Designing a minibinder against a ChsH2 OB-fold protein

The target is a ChsH2 C-terminal OB-fold domain-containing protein from unclassified Bacillota, or possibly one domain of it: MDKVELIHLREDVDLPYSWAAGRYGSMMLKALRDRKVILGNRCPQCNKVYVPPRVVCGPCFVPPTEMVELSPAGTLAGYSVVNYPFIDPETGLKRPVPYTYAYIKLDGCDSYLSHLVDETDPNRLYPGVPVEAVFRPDGERVGRLQDILHFRVVD

The starting binder has 63 residues: GRYRQYIYEEDGQPVVELERDEDEPETEEDRQNAIMMLEMGRRMFPQEPQLNQQYLQLLQQLQ

In silico complex, binder last:
């Protein structure tokens, strides 16, 4: 086992990056639960900001080590209006239809967050339309991405 | 005209469809947005092989 990195991987590995990957995801979910904040991370080399937080910045091949509190506002990037009741992997039950599943570009972010949108009229859904996160109330958040109930279209 | 993406049921199976207003000309921006929507849709349902095949066919038609 090569101890080229100082930090932890124990037998398994020696890398802060491997341990930090679990840490970054945990930090995001705790920020959602405890502070109602969407947390991402910034690459120190290219300044790209990712959500969910990433272990490695793909273009730069270094970890994005700066944690960033992101705006709950963003724009719609792409979507699908779904009228087929696929199984929800979180519950094991059929997801009620219709629903809109979309990629959201949060303000200040260079990647996409995928989530539900509460609008299903395709004439009101287009790339660039403003959207905003709607959070589960205080005391009801449990540290999951579903602590964001959905994004809503902003008029 | 802009493209809209739907997934619906046909004969018990999921089907993906793109729609565009026939009365409006297609722009390059419309086509690029449709490609992005199809690529994102493929990622939303990675465990659905019947949709993956349909997405690839639609992407081929746009490119």
């Amino acid at each position: 086992m090569d101890k080229v990195e100082l930090i932890h991987l124990r037998e398994d590995v020696d890398l802060p990056y491997s341990w930090a990957a679990g840490r970054y995801g945990s930090m995001m979910l705790k920020a959602l639960r405890d502070r109602k904040v969407i947390l991402g991370n910034r690459c120190p080399q290219c300044n790209k900001v990712y959500v969910p937080p990433r272990v490695v910045c793909g273009p730069c091949f270094v970890p994005p080590t700066e944690m960033v509190e992101l705006s709950p506002a963003g724009t719609l990037a792409g979507y699908s209006v779904v009228n087929y009741p696929f199984i929800d992997p979180e519950t094991g039950l059929k997801r009620p239809v219709p629903y809109t599943y979309a990629y959201i570009k949060l303000d200040g972010c260079d990647s996409y967050l995928s989530h539900l949108v509460d609008e299903t009229d395709p004439n009101r859904l287009y790339p660039g339309v403003p959207v905003e996160a709607v959070f589960r109330p205080d005391g009801e958040r449990v540290g999951r991405l579903q602590d964001i109930l959905h994004f809503r279209v902003v008029d | 005209g802009r493209y809209r993406q739907y997934i619906y049921e046909e004969d018990g199976q999921p089907v993906v469809e793109l729609e565009r207003d026939e009365d409006e000309p297609e722009t390059e921006e419309d086509r690029q947005n449709a490609i992005m929507m199809l690529e994102m849709g493929r990622r939303m349902f990675p465990q659905e092989p019947q949709l993956n095949q349909q997405y690839l066919q639609l992407l081929q038609q746009l490119q």

The site centres on a target strand running from Ala77 to Val82 and the loop after it, with Asn83, Tyr84 and Phe86. Tyr101, Tyr103, Tyr112, Pro122, Tyr126 and Pro127 surround it. The binder pairs its first strand with that target strand and rests its first helix alongside. Below, residues numbered above 63 are the target's, and the rest are the binder's unless stated otherwise.

All structures and binding outcomes here come from computation, and none is measured. Each candidate is built on, and compared with, the best design so far, which we call the template.

True or false: leucine in place of Gln5, with isoleucine in place of Asn33, strengthens binding. True, predicted binding improves. On the binder's strand, Leu5 gives up glutamine's hydrogen bond to Ser80 but stays against it, and adds a backbone bond to Tyr79 beside the one to Val81. On the helix, position 33 moves from Pro127 to Ala77, a plausible partner for a nonpolar side chain. The whole binder shifts, bringing Arg2 to Pro127, Arg4 to Tyr79 and Tyr6 to Val81. Either substitution could be responsible, and both enter the template.

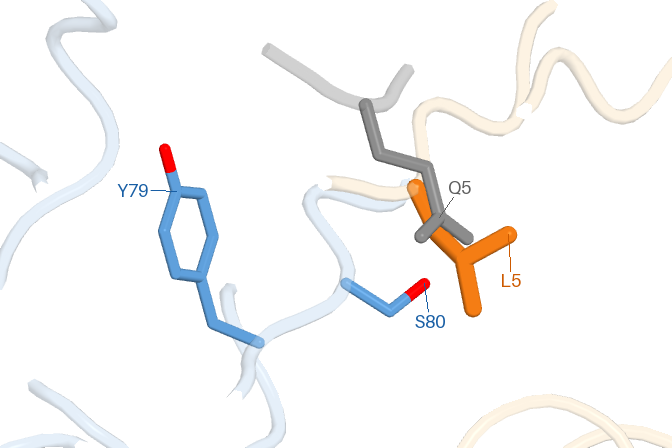
Leucine in place of Gln5 near target Tyr79 and Ser80, with the old side chain gray, the new one orange and the target's residues blue. The close-ups each come from a single predicted structure, whose polar contacts are dashed; a bond that most other predictions lack is treated as absent in the text.

Would phenylalanine in place of Tyr6, with alanine in place of Glu9, hurt the binder's grip? Yes, it is predicted to weaken binding. Both strand positions keep their partners, Val81 and Tyr84 respectively, so the contacts offer no explanation. Alanine may cover less of the Tyr84 ring than glutamate does. The template stays.

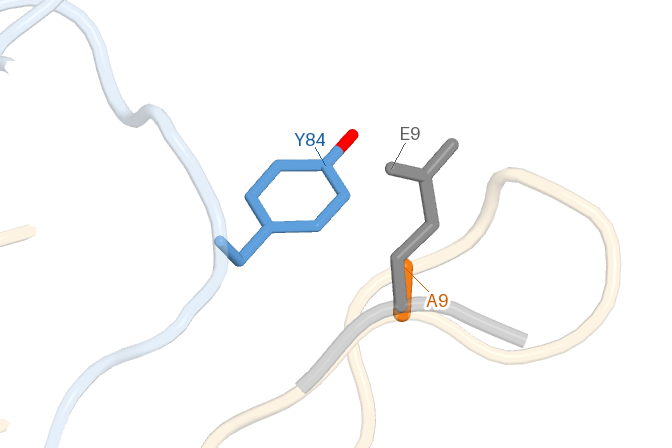
Alanine in place of Glu9, beside target Tyr84.

Is it true that valine in place of Arg2, with histidine in place of Arg4, would leave binding unaffected? No, predicted binding drops. Val2, in the loop before the strand, still touches Pro127, and His4 even adds a hydrogen bond to Tyr79. Leu5, however, trades its backbone bond to Tyr79 for one to Ser80. Losing two long, positively charged side chains may cost more than the new bond returns.

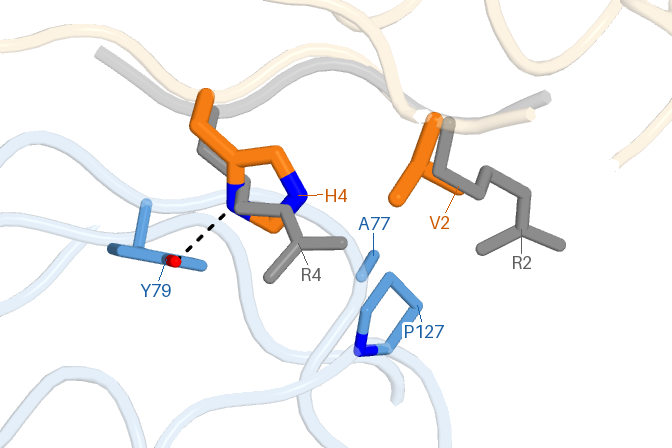
Valine and histidine in place of Arg2 and Arg4, with target Ala77, Tyr79 and Pro127.

True or false: aspartate in place of Glu29, with glutamine in place of Met37, strengthens binding. False; the modelled binding gets weaker. Both sit on the first helix. Glu29 hydrogen-bonds to Tyr112, whereas the shorter aspartate finds no steady partner. Met37 spans Gly78, Tyr79, Ser80 and Tyr103, and glutamine keeps only the first two. The binder also shifts, loosening the hold of Arg4 and Leu5 on Tyr79. A polar amide probably suits this patch less well than methionine, though the two substitutions cannot be separated.

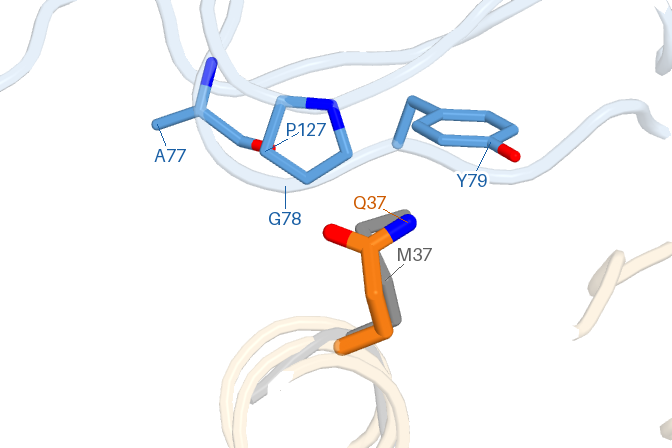
Glutamine in place of Met37 near target Ala77, Gly78, Tyr79 and Pro127, with the old binder laid onto the new pose.

Would asparagine in place of Arg4, with aspartate in place of Glu9, hurt the grip? Yes, predicted binding weakens greatly. In the template, these residues lie against Tyr79 and Tyr84 at opposite ends of the paired strand. The candidate cannot be placed on the target with confidence, so we have no new contacts to read. Both replacements are shorter and generally less at home in strands, which may be the trouble.

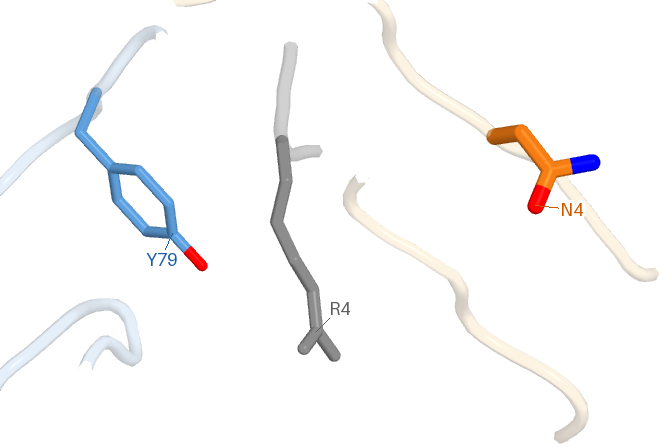
Asparagine in place of Arg4 beside target Tyr79, with the candidate laid onto the earlier design's pose.

Is it true that asparagine in place of Arg4, now with tyrosine in place of Leu5, would leave binding unaffected? No, it is expected to drop sharply. Asn4 touches and hydrogen-bonds to Tyr79, but Tyr5 loses the backbone bond to that residue. Tyr6 also leaves Val81, and Glu29 releases Tyr112. Asn4 features in two large losses, which makes it a suspect, although the bulky ring at position 5 could contribute here.

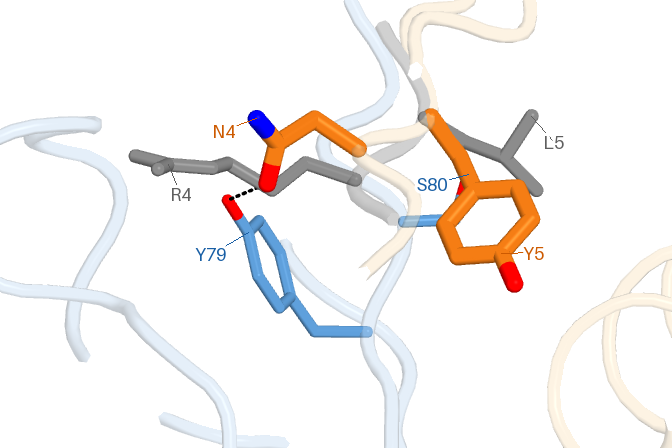
Tyrosine in place of Leu5 and asparagine in place of Arg4, with target Tyr79 and Ser80.

True or false: glutamate in place of Met44 strengthens binding. False; the prediction is for much weaker binding, and this single substitution accounts for it. Glutamate still meets Tyr101, but it puts a charge where a nonpolar side chain lay against the ring, probably at the cost of shedding water. Further along the same helix, Glu29 loses Tyr112, Ile33 loses Ala77 and Met37 loses Ser80.

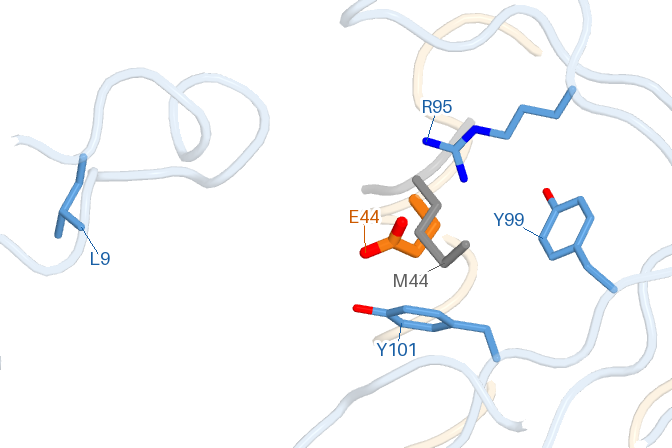
Glutamate in place of Met44, with the target's Leu9, Arg95, Tyr99 and Tyr101.

Would tyrosine in place of Arg2, with serine in place of Leu5, hurt the grip? No, it is predicted to improve it. Arg2 touches only Pro127, while the broad tyrosine ring reaches Tyr126 as well. Ser5 loses the backbone bond to Tyr79, keeps the one to Val81, and hydrogen-bonds to Ser80. An aromatic against an aromatic and a hydroxyl beside a hydroxyl are both plausible gains. The pair goes into the template.

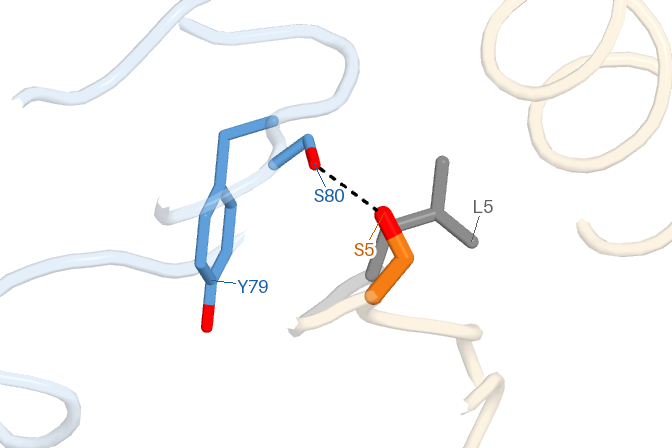
Serine in place of Leu5, near target Tyr79 and Ser80.

Is it true that phenylalanine in place of Tyr6, on its own, would leave binding unaffected? Yes, essentially unaffected in the prediction. The ring keeps Val81 and adds Pro122, while Arg4 and Ser5 gain hydrogen bonds to Tyr79, all without a clear benefit. The tyrosine hydroxyl seems dispensable, which points to Ala9 as the likelier cause of the earlier loss. The template keeps Tyr6.

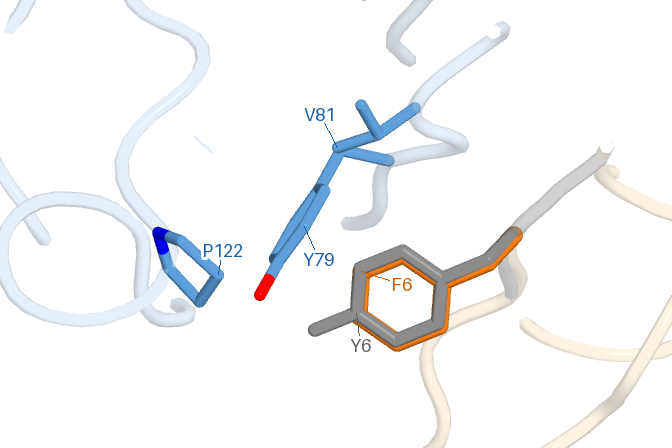
Phenylalanine in place of Tyr6, with target Tyr79, Val81 and Pro122.

True or false: glutamine in place of Gly41, with histidine in place of Phe45, strengthens binding. False; computed binding gets weaker. Gly41, on the helix, has no steady target contact, and glutamine merely grazes Ser80. In the following loop, His45 still meets Phe86, but with a smaller, more polar ring. Crowding at 41 or poorer nonpolar contact at 45 could explain the loss, which new bonds from Arg4 and Ser5 to Tyr79 do not prevent.

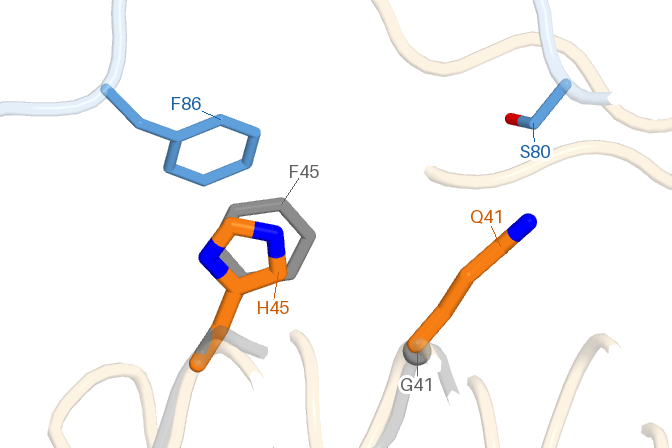
Histidine in place of Phe45 and glutamine in place of Gly41 near target Ser80 and Phe86, with the old binder laid onto the new pose.

Would leucine in place of Ser5, with asparagine in place of Tyr8, hurt the grip? No, predicted binding holds steady. Leu5 exchanges the hydrogen bond to Ser80 for simple contact. Further along the strand, Tyr8 only brushes Asn83 and Tyr84, whereas Asn8 hydrogen-bonds to Asn83. One bond lost and one gained may cancel, or both may matter little. Neither substitution is kept.

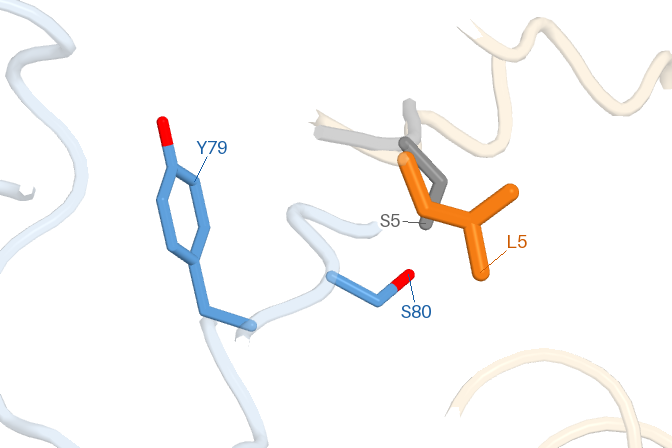
Leucine in place of Ser5, with target Tyr79 and Ser80.

Is it true that phenylalanine in place of Tyr6, with valine in place of Tyr8, would leave binding unaffected? No, predicted binding rises. Phe6 again touches Val81 and Pro122, and Val8 skims Asn83 and Tyr84 as lightly as tyrosine does. Since Phe6 alone is neutral on this template, the gain appears to need valine. The contacts do not show why, though valine's preference for strands may help. Both join the template.

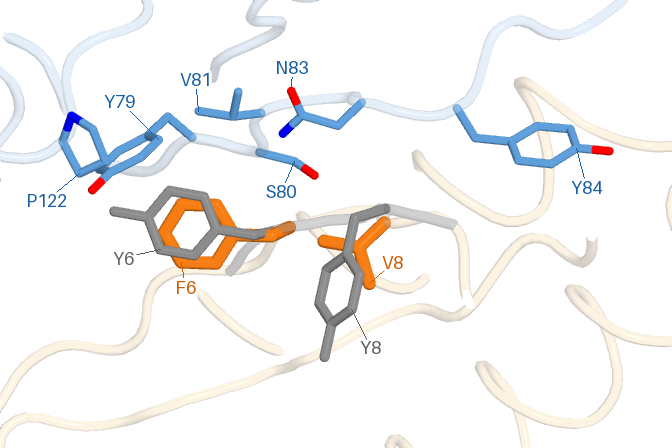
Phenylalanine and valine in place of Tyr6 and Tyr8, with target Tyr79, Ser80, Val81, Asn83, Tyr84 and Pro122.

True or false: leucine in place of Ser5, with asparagine in place of Ile33, strengthens binding. False; the modelled binding gets far weaker. Leu5 forfeits the hydrogen bond to Ser80, and position 33 leaves Ala77 for Pro127, its partner in the starting design. The binder shifts, and Met37 comes away from Ser80, Tyr101 and Tyr103. Leucine has been tolerated at 5 before, so a reasonable inference is that Ile33 helps seat the helix.

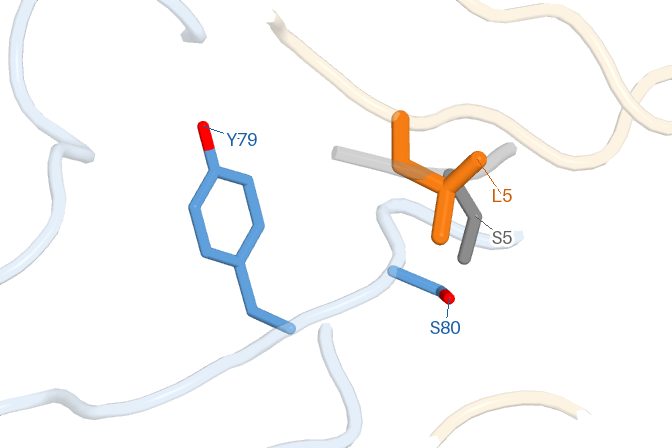
Leucine in place of Ser5, beside target Tyr79 and Ser80.

Would proline in place of Tyr2, with leucine in place of Ser5, hurt the grip? Yes, a large loss is predicted. Pro2 keeps Pro127 but no longer reaches Tyr126. Leu5 contacts Ser80 and bonds to it through the backbone, and Met40 picks up Ala102. The missing aromatic contact, or proline's stiffness just before the strand, may be the main cost, though leucine may share the blame.

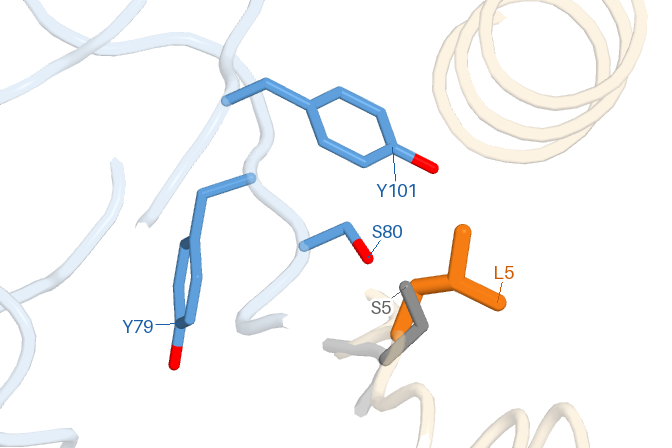
Leucine in place of Ser5, with target Tyr79, Ser80 and Tyr101.

Is it true that leucine in place of Phe6 would leave binding unaffected? No, it is expected to drop. Leucine holds on to Val81 but falls short of Pro122. With tyrosine and phenylalanine performing alike here, the position seems to need the size and flat face of an aromatic ring, beyond simply being nonpolar.

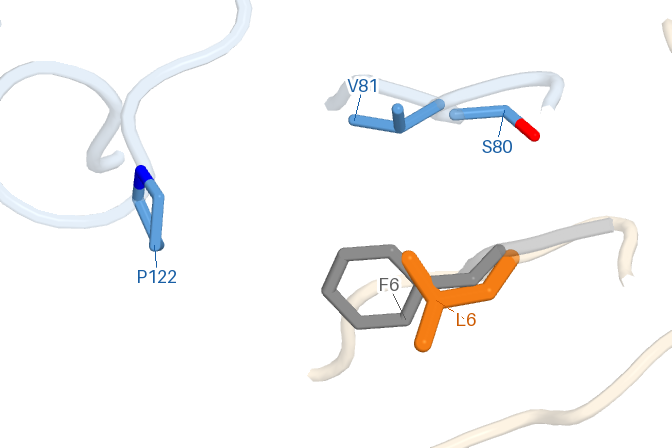
Leucine in place of Phe6, with target Ser80, Val81 and Pro122.

True or false: aspartate in place of Glu48 strengthens binding. False; predicted binding is essentially unchanged. The shortened loop residue loses its contact with Phe86. Elsewhere, Arg4 gains a bond to the backbone of Pro122 and Met37 loses Tyr101. Glu48 may be a minor partner for Phe86, which several nonpolar binder residues also touch. The template keeps glutamate.

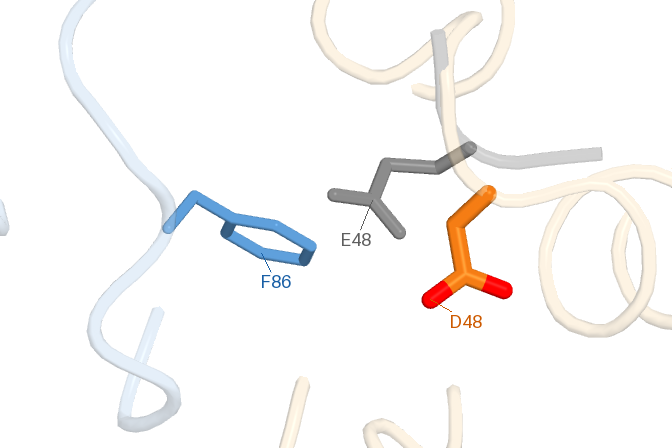
Aspartate in place of Glu48, near target Phe86.

Would asparagine in place of Val8 hurt the grip? No, predicted binding improves. Valine makes only glancing contact with Asn83 and Tyr84, while asparagine hydrogen-bonds to Asn83, a natural match between two amides. As the sole substitution, it earns the credit, and its earlier neutral showing may reflect a cost from the accompanying Leu5. Asn8 is kept.

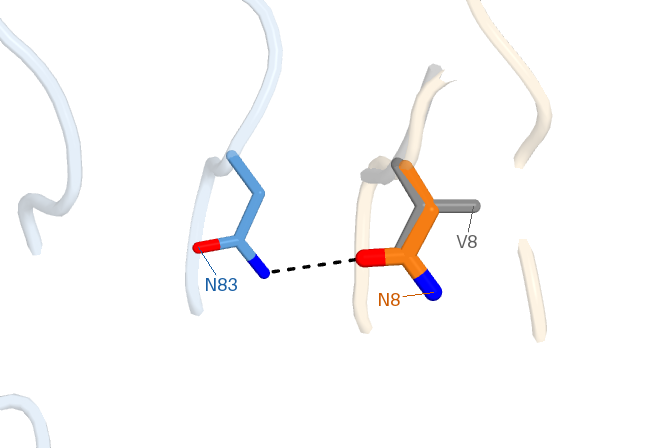
Asparagine in place of Val8, beside target Asn83.

This candidate is the best overall, with a confidently modelled interface and far better predicted binding than the start. It carries Tyr2, Ser5, Phe6, Asn8 and Ile33 as its substitutions: GYYRSFINEEDGQPVVELERDEDEPETEEDRQIAIMMLEMGRRMFPQEPQLNQQYLQLLQQLQ

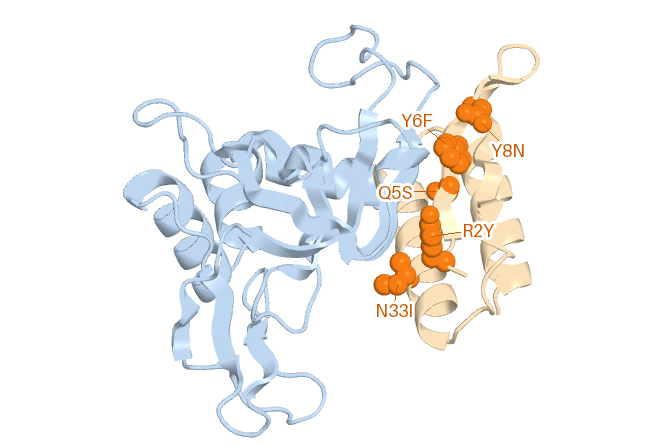
The final complex, with the target pale blue, the binder pale orange and the side chains that differ from the start as orange spheres.

What, then, does this target want? The predictions favor a strand whose backbone pairs with Val81 and Asn83 through binder positions 5 and 7. Along it, they favor polar partners for polar residues, with serine at 5 facing Ser80 and asparagine at 8 facing Asn83. Aromatic rings suit position 2, against Tyr126 and Pro127, and position 6, against Val81 and Pro122. The long Arg4 and Glu9 are best left beside Tyr79 and Tyr84.

On the helix, the predictions favor a nonpolar face, with Ile33 on Ala77, Met37 across Gly78 to Ser80, and Met44 on Tyr101. Met36, Met40 and Arg43 also contact Tyr103, and Ile7, Pro14, Phe45 and Leu51 gather around Phe86, though none of these is tested alone.

The clearest things to avoid are a negative charge at 44 and leucine at 6. Evidence from paired substitutions also argues against polar residues at 33, 37 and 45, shorter ones at 4 and 9, and proline at 2. An extra hydrogen bond is no guarantee either, since several candidates gain one to Tyr79 without any predicted improvement.